The surface this binder covers has two neighboring parts: a helical face carrying tyrosine, methionine and arginine side chains, and a stretch of loop with a pair of prolines and another arginine. It belongs to a methylated-DNA-[protein]-cysteine S-methyltransferase DNA binding domain-containing protein.

Target sequence: MDDYVEDVLALVERIPAGRVMSYGAIADWVGRGGPRQVGTVMARYGGSVPWHRVVTANGRLPPGHESEALRRHAAEGTPMRGERVDMRVAAWAPPGGWRGDQAGRPTPPRRGSPAAPARPTALAPPK

The starting design is a 65-residue minibinder: GESEIERYFEEAGFDPRFVLFGFEDEIEYGDDPEFTERELEIIEYLAEKFDSEILKEYIRRYRSR

The predicted pose of the binder on its target:
């Protein structure tokens, strides 16, 4: 298994019920590739992970799969705005301030808390 | 070509529409994304196959430059 594919899928498996990540946010936390490469991973390998929790930046559910995704989000209590996920509330990032390799790799961890809208980062994670 | 791109999507193991969403998200929310000629061919294919207004609009603007 390609390290990139494993990194993407492992991150998707960590997204809690009721929360989501955009393609771009996933790419940013993995630290390489972009939304289009995340999409390719999901298309080939996404069937065994909570794929409904991977959405566009404005919360759009996959075309042709909206009914199944909506059913799962309803069961999980995911905050919604109409037929879209409410990204202001539901967007999630791994806790602990994952930054990838600190030398020369950008990591945009603006929001580290998964429980509610992002809190100030005054409480640095251990390490 | 189109038949190679079509075969790629027919051989996807789960849902090729995730590739569509990846491109749409990058076009809508990326910071002035640039694509290779091969990727533009894929965008054009996806635009027609899935009737994507986001991809169709991108291609129209790209070609009118």
């Amino acid at each position: 298994m390609d390290d990139y594919v494993e990194d993407v899928l492992a991150l998707v498996e960590r997204i809690p019920a009721g929360r989501v990540m955009s393609y771009g946010a996933i790419a940013d936390w993995v630290g390489r590739g972009g939304p289009r490469q995340v999409g390719t991973v999901m298309a080939r390998y996404g069937g065994s992970v909570p794929w409904h929790r991977v959405v566009t930046a404005n919360g759009r559910l996959p075309p042709g799969h909206e009914s199944e995704a909506l059913r799962r989000h309803a069961a999980e209590g995911t905050p919604m705005r109409g037929e879209r996920v409410d990204m202001r509330v539901a967007a999630w990032a791994p806790p602990g301030g994952w930054r990838g390799d600190q030398a020369g790799r950008p990591t945009p961890p603006r929001r580290g808390s998964p429980a509610a809208p992002a809190r100030p980062t005054a409480l640095a994670p251990p390490k | 070509g189109e038949s190679e791109i079509e075969r790629y999507f027919e051989e996807a193991g789960f849902d090729p529409r995730f590739v569509l969403f990846g491109f749409e998200d990058e076009i809508e929310y990326g910071d002035d994304p640039e694509f290779t000629e091969r990727e533009l061919e894929i965008i054009e294919y996806l635009a027609e196959k899935f009737d994507s207004e986001i991809l169709k609009e991108y291609i129209r603007r790209y070609r009118s430059r």

Its second helix supplies most of the contacts. Every structure and binding outcome here is a prediction from a modelled interface, with nothing measured. Each trial makes its replacements in the binder, working from the best design so far.

## Trial 1: L20F

Problem: Leu20, in the binder's second helix, grazes target Pro63. Is L20F predicted to weaken or strengthen the grip?

Solution: It weakens the predicted grip greatly, so the starting design stays. Phe20 rests on Pro63, but binder Phe14 loses its backbone hydrogen bond to target Ala43. The larger ring may shift the nearby binder loop.

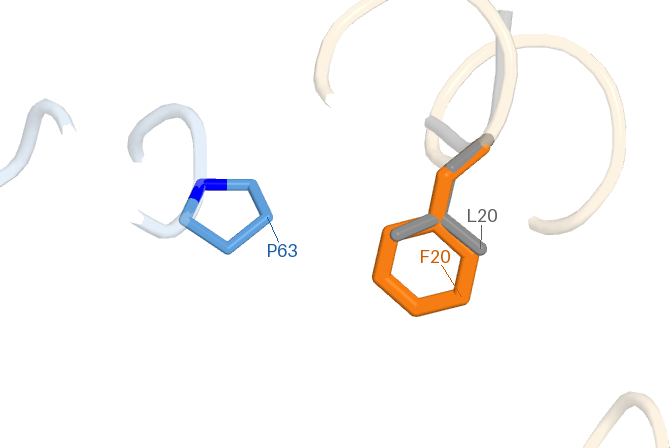
L20F beside target Pro63, with the old side chain gray, the new one orange and the target blue. Throughout, dashed lines are the polar contacts of just the one model drawn; the text follows the consensus of the predictions, so the two can differ.

## Trial 2: A12E, F14L, F21N

Problem: Binder Ala12, in the first helix, brushes target Ala43. Loop residue Phe14 bonds to that alanine's backbone and meets target Gly46, Gly47 and Trp51, while second-helix Phe21 covers target Tyr23, Thr56 and Leu61 through Pro63. Is the A12E, F14L, F21N variant predicted to bind less well than the start?

Solution: No, it is predicted to bind better, and all three replacements carry forward. Glu12 forms a salt bridge with target Arg44, Leu14 lies against target Ala43 and Arg44, and Asn21 hydrogen-bonds to target Tyr23. The charge pairing plausibly helps, though no replacement is tested alone.

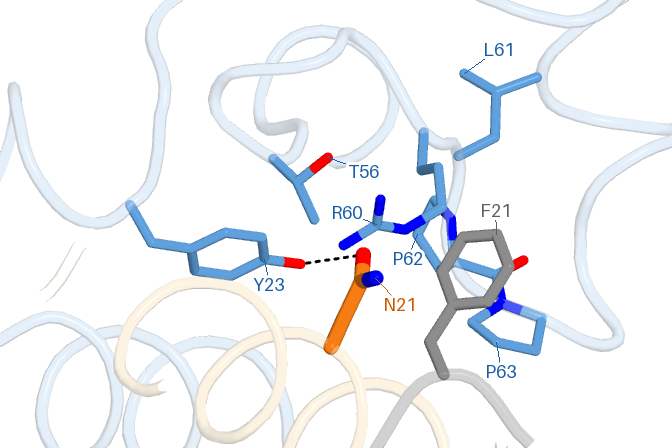
F21N among target Tyr23, Thr56 and Arg60 through Pro63.

## Trial 3: R38Q

Problem: Binder Arg38, in the third helix, has no lasting target contact. Which is predicted to bind more tightly, R38Q or the best design so far?

Solution: Neither; they look equivalent, and Arg38 stays. Gln38 and binder Tyr8 reach target Ala124 and Pro125, but these contacts with the target's tail apparently add little.

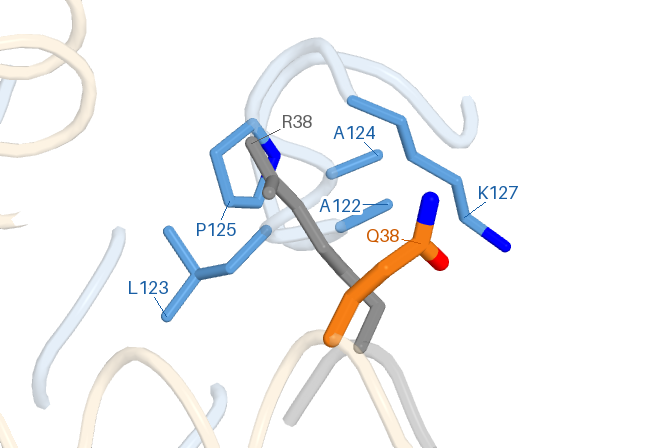
R38Q near target Ala122 through Pro125.

## Trial 4: E24D

Problem: Binder Glu24, in the second helix, forms a salt bridge with target Arg60. Does E24D make a tighter or looser predicted binder?

Solution: Looser, so Glu24 stays. Asp24 keeps the bridge, but binder Asn21 loses its hydrogen bond to target Tyr23. The shorter acid may reach its partner only by shifting the helix.

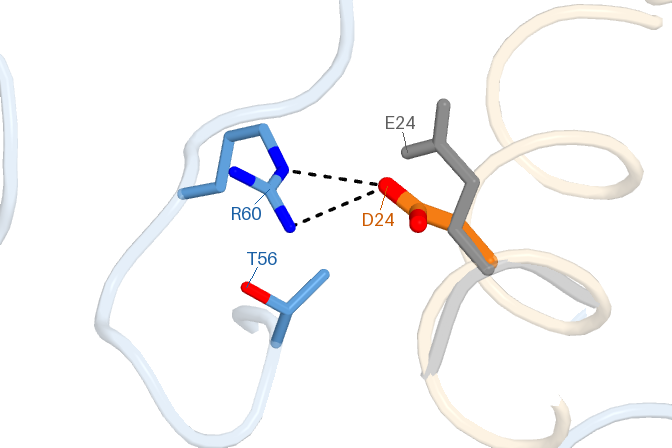
E24D beside target Thr56 and Arg60.

## Trial 5: N21M

Problem: Binder Asn21 hydrogen-bonds to target Tyr23 and touches target Pro63. Does N21M weaken or strengthen the modelled grip?

Solution: It strengthens it, and Met21 carries forward. The hydrogen bond goes, but methionine spreads across target Tyr23, Thr56, Arg60, Pro62 and Pro63. A flexible, nonpolar chain probably suits this ring-lined patch better than a short amide.

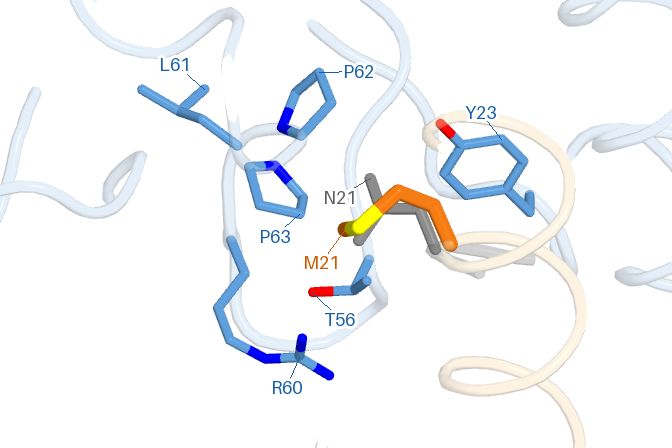
N21M among target Tyr23, Thr56 and Arg60 through Pro63.

## Trial 6: F23W, E26L, Y29Q

Problem: On the binder's second helix, Phe23 leans on target Arg36, and Glu26 holds that arginine through a salt bridge and a hydrogen bond to its backbone. Binder Tyr29 meets target Ala57 and hydrogen-bonds to target Asn58. Is the F23W, E26L, Y29Q variant expected to bind less well?

Solution: Yes, far less well, and it is dropped. Trp23 and Leu26 still touch Arg36, but leucine cannot make glutamate's polar bonds, and Gln29 gives up tyrosine's contacts. Either loss could contribute.

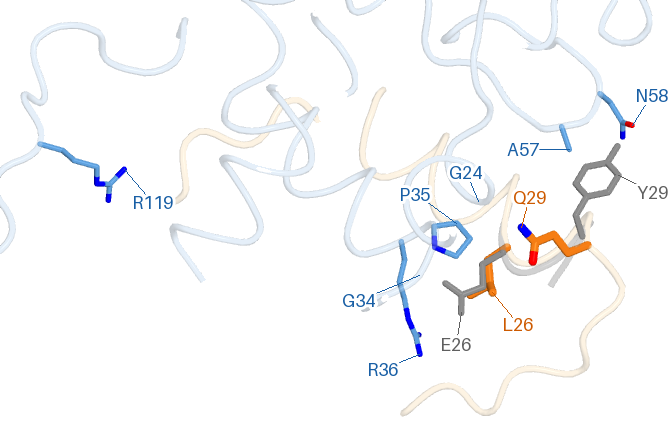
E26L and Y29Q with target Pro35, Arg36, Ala57 and Asn58.

## Trial 7: F23L, E26L

Problem: Binder Phe23 and Glu26 both engage target Arg36. Which has the tighter predicted binding, the F23L, E26L variant or the best design so far?

Solution: The best design so far, which stays. Leu23 still meets Arg36, but Leu26 retains only target Pro35. Removing the arginine's acidic partner is a likely cost, although the replacements are not separated here.

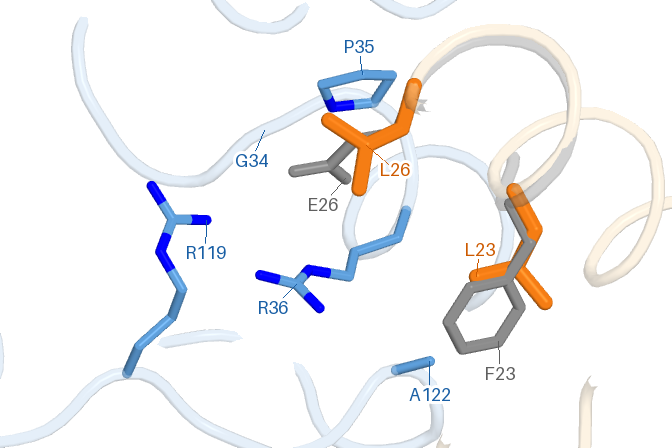
E26L and F23L near target Pro35 and Arg36.

## Trial 8: V19F

Problem: Binder Val19, in the second helix, skims target Gly39, Ala43 and Leu123. Is V19F computed to bind more tightly or more loosely?

Solution: More loosely, so Val19 stays. Phe19 presses against target Thr40 and Ala43. Despite the added contact, the ring may be too bulky so close to the target's helix.

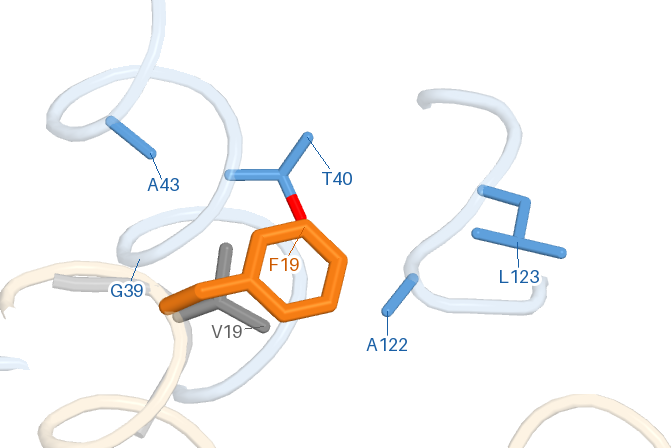
V19F facing target Gly39, Thr40 and Ala43.

## Trial 9: V19A

Problem: V19A shrinks that same lightly touching valine. Does it weaken or strengthen the predicted grip?

Solution: It weakens it, and Val19 stays again. Ala19 grazes target Gly39 and Ala43 but no longer reaches target Leu123. With larger and smaller side chains both losing, valine's size and shape seem to suit the space.

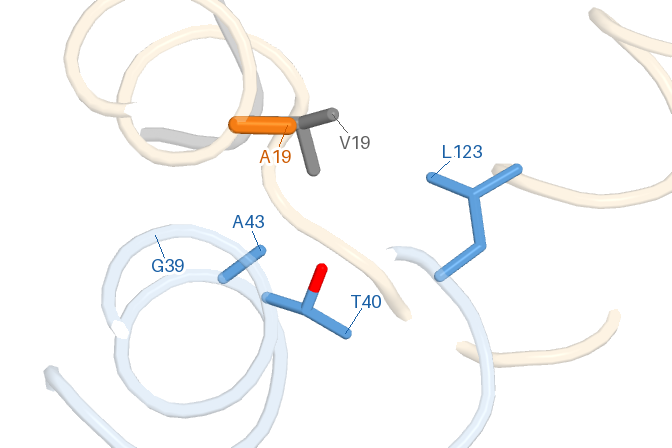
V19A near target Gly39, Ala43 and Leu123.

## Trial 10: R17A, F23L

Problem: Binder Arg17, in the second helix, lies along target Pro63, Gly64 and His65, while binder Phe23 meets target Arg36. Is the R17A, F23L variant predicted to bind less well?

Solution: No, predicted binding improves, and both replacements carry forward. Ala17 keeps Pro63, and Leu23 only brushes Arg36. Binder Phe50 now reaches target Pro63, and binder Glu39 reaches target Ala122. Smaller side chains may let the third helix settle closer, though the credit cannot be divided. Leu23's presence here also points to E26L as the likelier liability in trial 7.

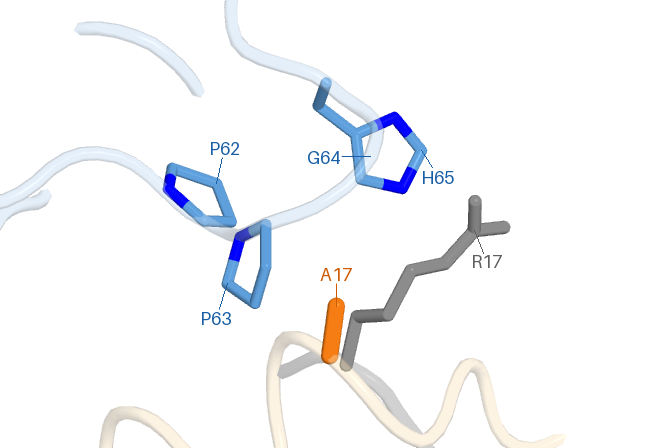
R17A beside target Pro62 through His65.

## Trial 11: E28T, R38V, F50L

Problem: In the binder, second-helix Glu28 pairs with target Arg60, Arg38 has no regular target partner, and third-helix Phe50 rests on target Pro63. Which is modelled to bind more tightly, the E28T, R38V, F50L variant or the best design so far?

Solution: The best design so far, which stays. Val38 gains target Pro125, but Thr28 loses the salt bridge and Leu50 hardly reaches Pro63. Those losses probably outweigh a tail contact.

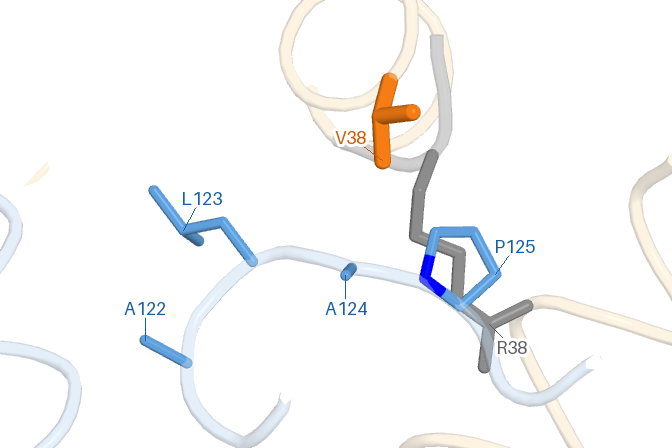
R38V near target Ala122 through Pro125.

## Trial 12: D15N, L20A, F50E

Problem: Binder loop residue Asp15 hydrogen-bonds to target Ala43 and His65, while binder Leu20 and Phe50 share target Pro63. Do D15N, L20A and F50E give tighter or looser predicted binding?

Solution: Looser, and none is kept. Asn15 preserves the hydrogen bonds, but Ala20 falls away from Pro63 and Glu50 only skims it. Losing nonpolar cover on that proline is a plausible cause.

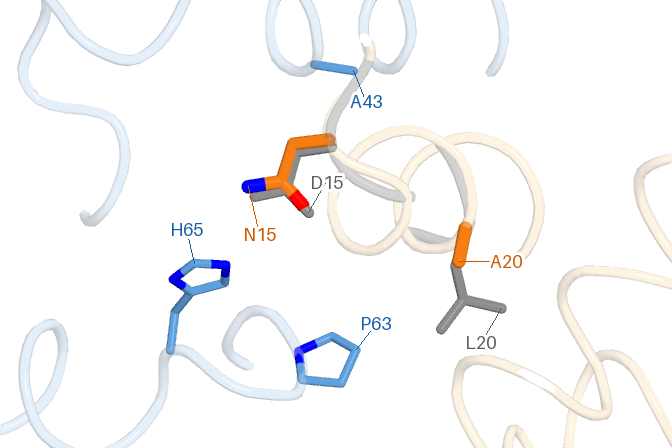
D15N and L20A with target Ala43, Pro63 and His65.

## Trial 13: F18L, G22D

Problem: On the binder's second helix, Phe18 nestles among target Met42, Ala43, Trp51, Pro62 and His65. Binder Gly22 lightly meets target Tyr23, Pro35, Arg36 and Gly39. Do F18L and G22D weaken or strengthen the computed grip?

Solution: They weaken it greatly and are dropped. The variant cannot be placed reliably on the target, so contacts offer no explanation. Leucine might underfill the ring's pocket, and aspartate might force a charge into a narrow gap.

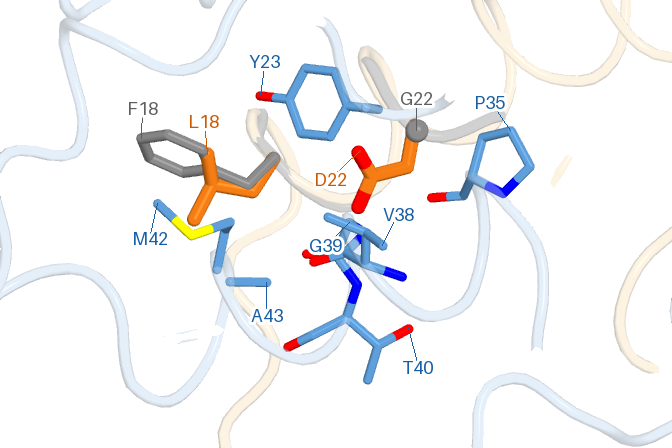
F18L and G22D laid onto the earlier design's pose, near target Tyr23, Pro35, Gly39 and Met42.

## Trial 14: Y8L, F35W, I42V

Problem: The binder's first-helix Tyr8 grazes target Leu123, and its third-helix Ile42 rests against it. Binder loop residue Phe35 meets target Arg36. Is the Y8L, F35W, I42V variant expected to bind less well?

Solution: Yes, far less well, and it is discarded. Trp35 keeps Arg36, but the smaller Leu8 and Val42 retreat from Leu123. Binder Glu28 and Tyr29 also lose their bonds to target Arg60 and Asn58, suggesting a shift that spreads across the interface.

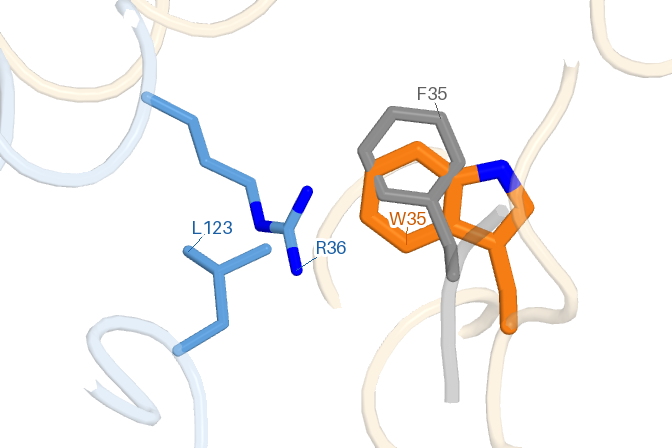
F35W with target Arg36 and Leu123.

## Trial 15: V19N, Y29E, I42L

Problem: Binder Val19 and Ile42 now both contact target Leu123, and binder Tyr29 lies on target Ala57 and Asn58. Which has the tighter predicted grip, the V19N, Y29E, I42L variant or the best design so far?

Solution: The best design so far, which stays. Asn19 gains a hydrogen bond to target Thr40, but Glu29 loses Asn58, Leu42 scarcely meets Leu123, and binder Glu28 loses its salt bridge. New polar bonds apparently fail to repay these losses.

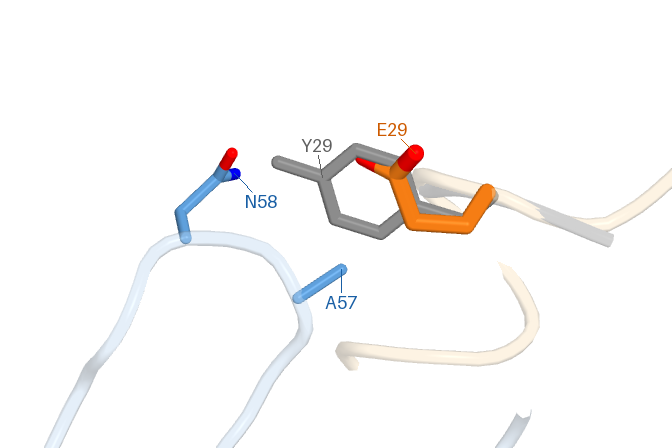
Y29E beside target Ala57 and Asn58.

## Trial 16: D15S, D25T, E34P

Problem: Binder Asp15 hydrogen-bonds to target Ala43 and His65, and second-helix Asp25 to the backbone of target Gly24 and Ala57. Binder loop residue Glu34 bonds through its backbone to target Arg36. Do D15S, D25T and E34P make a tighter or looser modelled binder?

Solution: Much looser, and none is kept. Ser15 keeps Ala43 but loses His65, Thr25 touches target Tyr23 and Pro35 without aspartate's bonds, and Pro34 only grazes Arg36. The combined loss of hydrogen bonds is the likely cost.

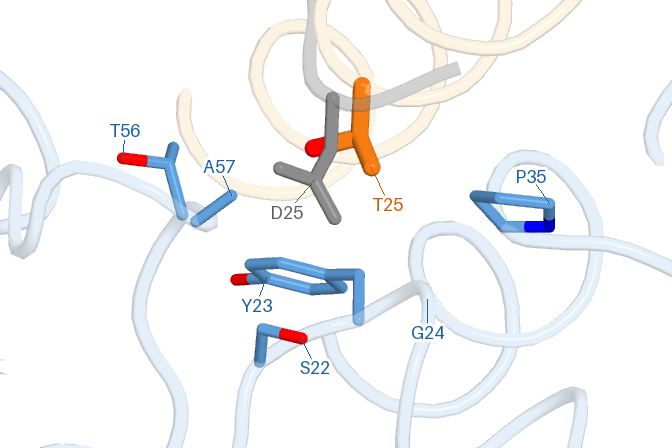
D25T among target Tyr23, Gly24, Pro35 and Ala57.

## Trial 17: M21F, D25E, G30P

Problem: Binder Met21 covers target Tyr23, Thr56, Pro62 and Pro63, and binder Asp25 links target Gly24 and Ala57. Gly30, in a binder loop, has no steady partner. Do M21F, D25E and G30P weaken or strengthen the predicted grip?

Solution: They weaken it and are dropped. Phe21 adds target Arg60 and Leu61, while Pro30 stays clear. However, Glu25 loses the bond to Gly24, and binder Glu28 loses its salt bridge. Extra bulk may disturb the polar contacts.

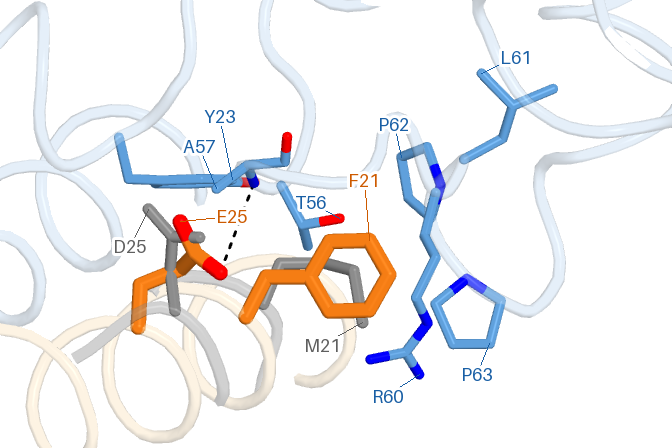
M21F and D25E near target Tyr23, Thr56, Ala57 and Arg60.

## Trial 18: D32N

Problem: Binder loop residue Asp32 makes no consistent target contact. Is D32N predicted to bind less well?

Solution: No, about as well, and Asp32 stays. Asn32 also sits clear of the target, so this charge probably matters little.

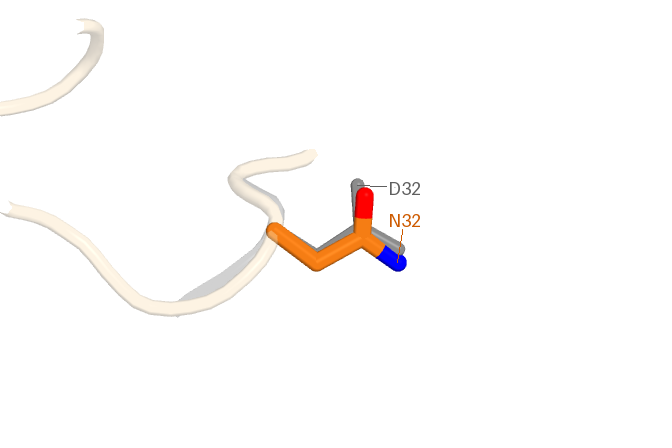
D32N, with no target residue close enough to draw.

## Trial 19: V19L, G22Y, F50L

Problem: Binder Val19 meets target Leu123, binder Gly22 skims target Tyr23, Pro35, Arg36 and Gly39, and binder Phe50 rests on target Pro63. Which is computed to bind more tightly, the V19L, G22Y, F50L variant or the best design so far?

Solution: The best design so far, by a wide margin. Leu19 moves onto target Ala43, and Leu50 leaves Pro63. Tyr22 presses on glycine's former neighbors, while binder Asp25 loses target Tyr23 and binder Glu26 loses its hydrogen bond to the backbone of target Arg36. The ring may act as a wedge, though its effect is not isolated.

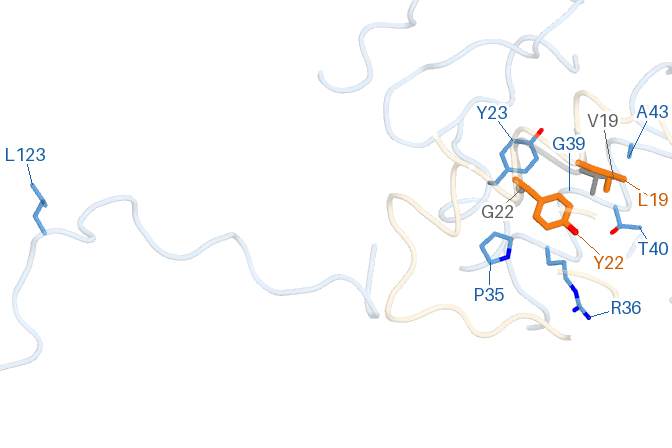
G22Y and V19L among target Tyr23, Pro35, Arg36, Gly39 and Ala43.

## What this target wants

The best design overall comes from trial 10. It carries A12E, F14L, R17A, F21M and F23L, and is predicted to bind far better than the start, with a confidently modelled interface.

Final sequence: GESEIERYFEEEGLDPAFVLMGLEDEIEYGDDPEFTERELEIIEYLAEKFDSEILKEYIRRYRSR

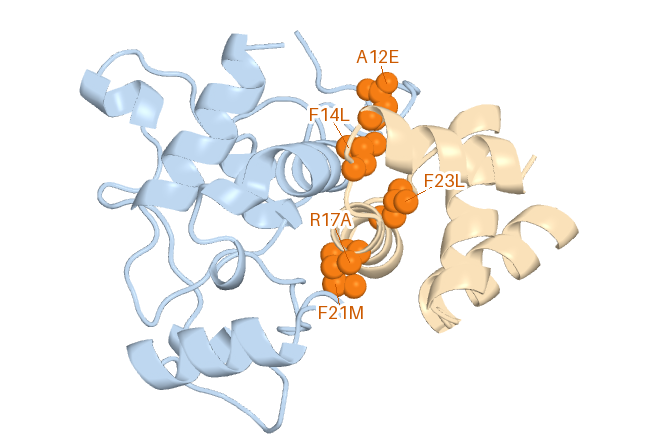
The final complex, with the target pale blue, the binder pale orange and side chains that differ from the start as orange spheres.

The predictions favor a nonpolar center with carefully sized side chains. Binder Phe18 sits by target Met42 and Trp51, flexible Met21 spans target Tyr23 and the proline pair, and binder Leu20 and Phe50 cover target Pro63. Binder Val19 and Ile42 meet target Leu123. Single replacements give the clearest preferences: valine over alanine or phenylalanine at 19, leucine over phenylalanine at 20, and methionine over asparagine at 21.

Around that center, they favor acids facing arginines: binder Glu12 for target Arg44, binder Glu24 and Glu28 for target Arg60, and binder Glu26 and Glu39 for target Arg36. Length matters too, since glutamate beats aspartate at 24. Binder Asp15, Asp25 and Tyr29 add hydrogen bonds.

Grouped replacements suggest, less certainly, avoiding bulk at binder Gly22, nonpolar substitutes for binder Glu26, and changes that strip those hydrogen bonds. Extra contact alone is a poor guide, since several variants gain it while losing bonds elsewhere and are predicted to bind more weakly.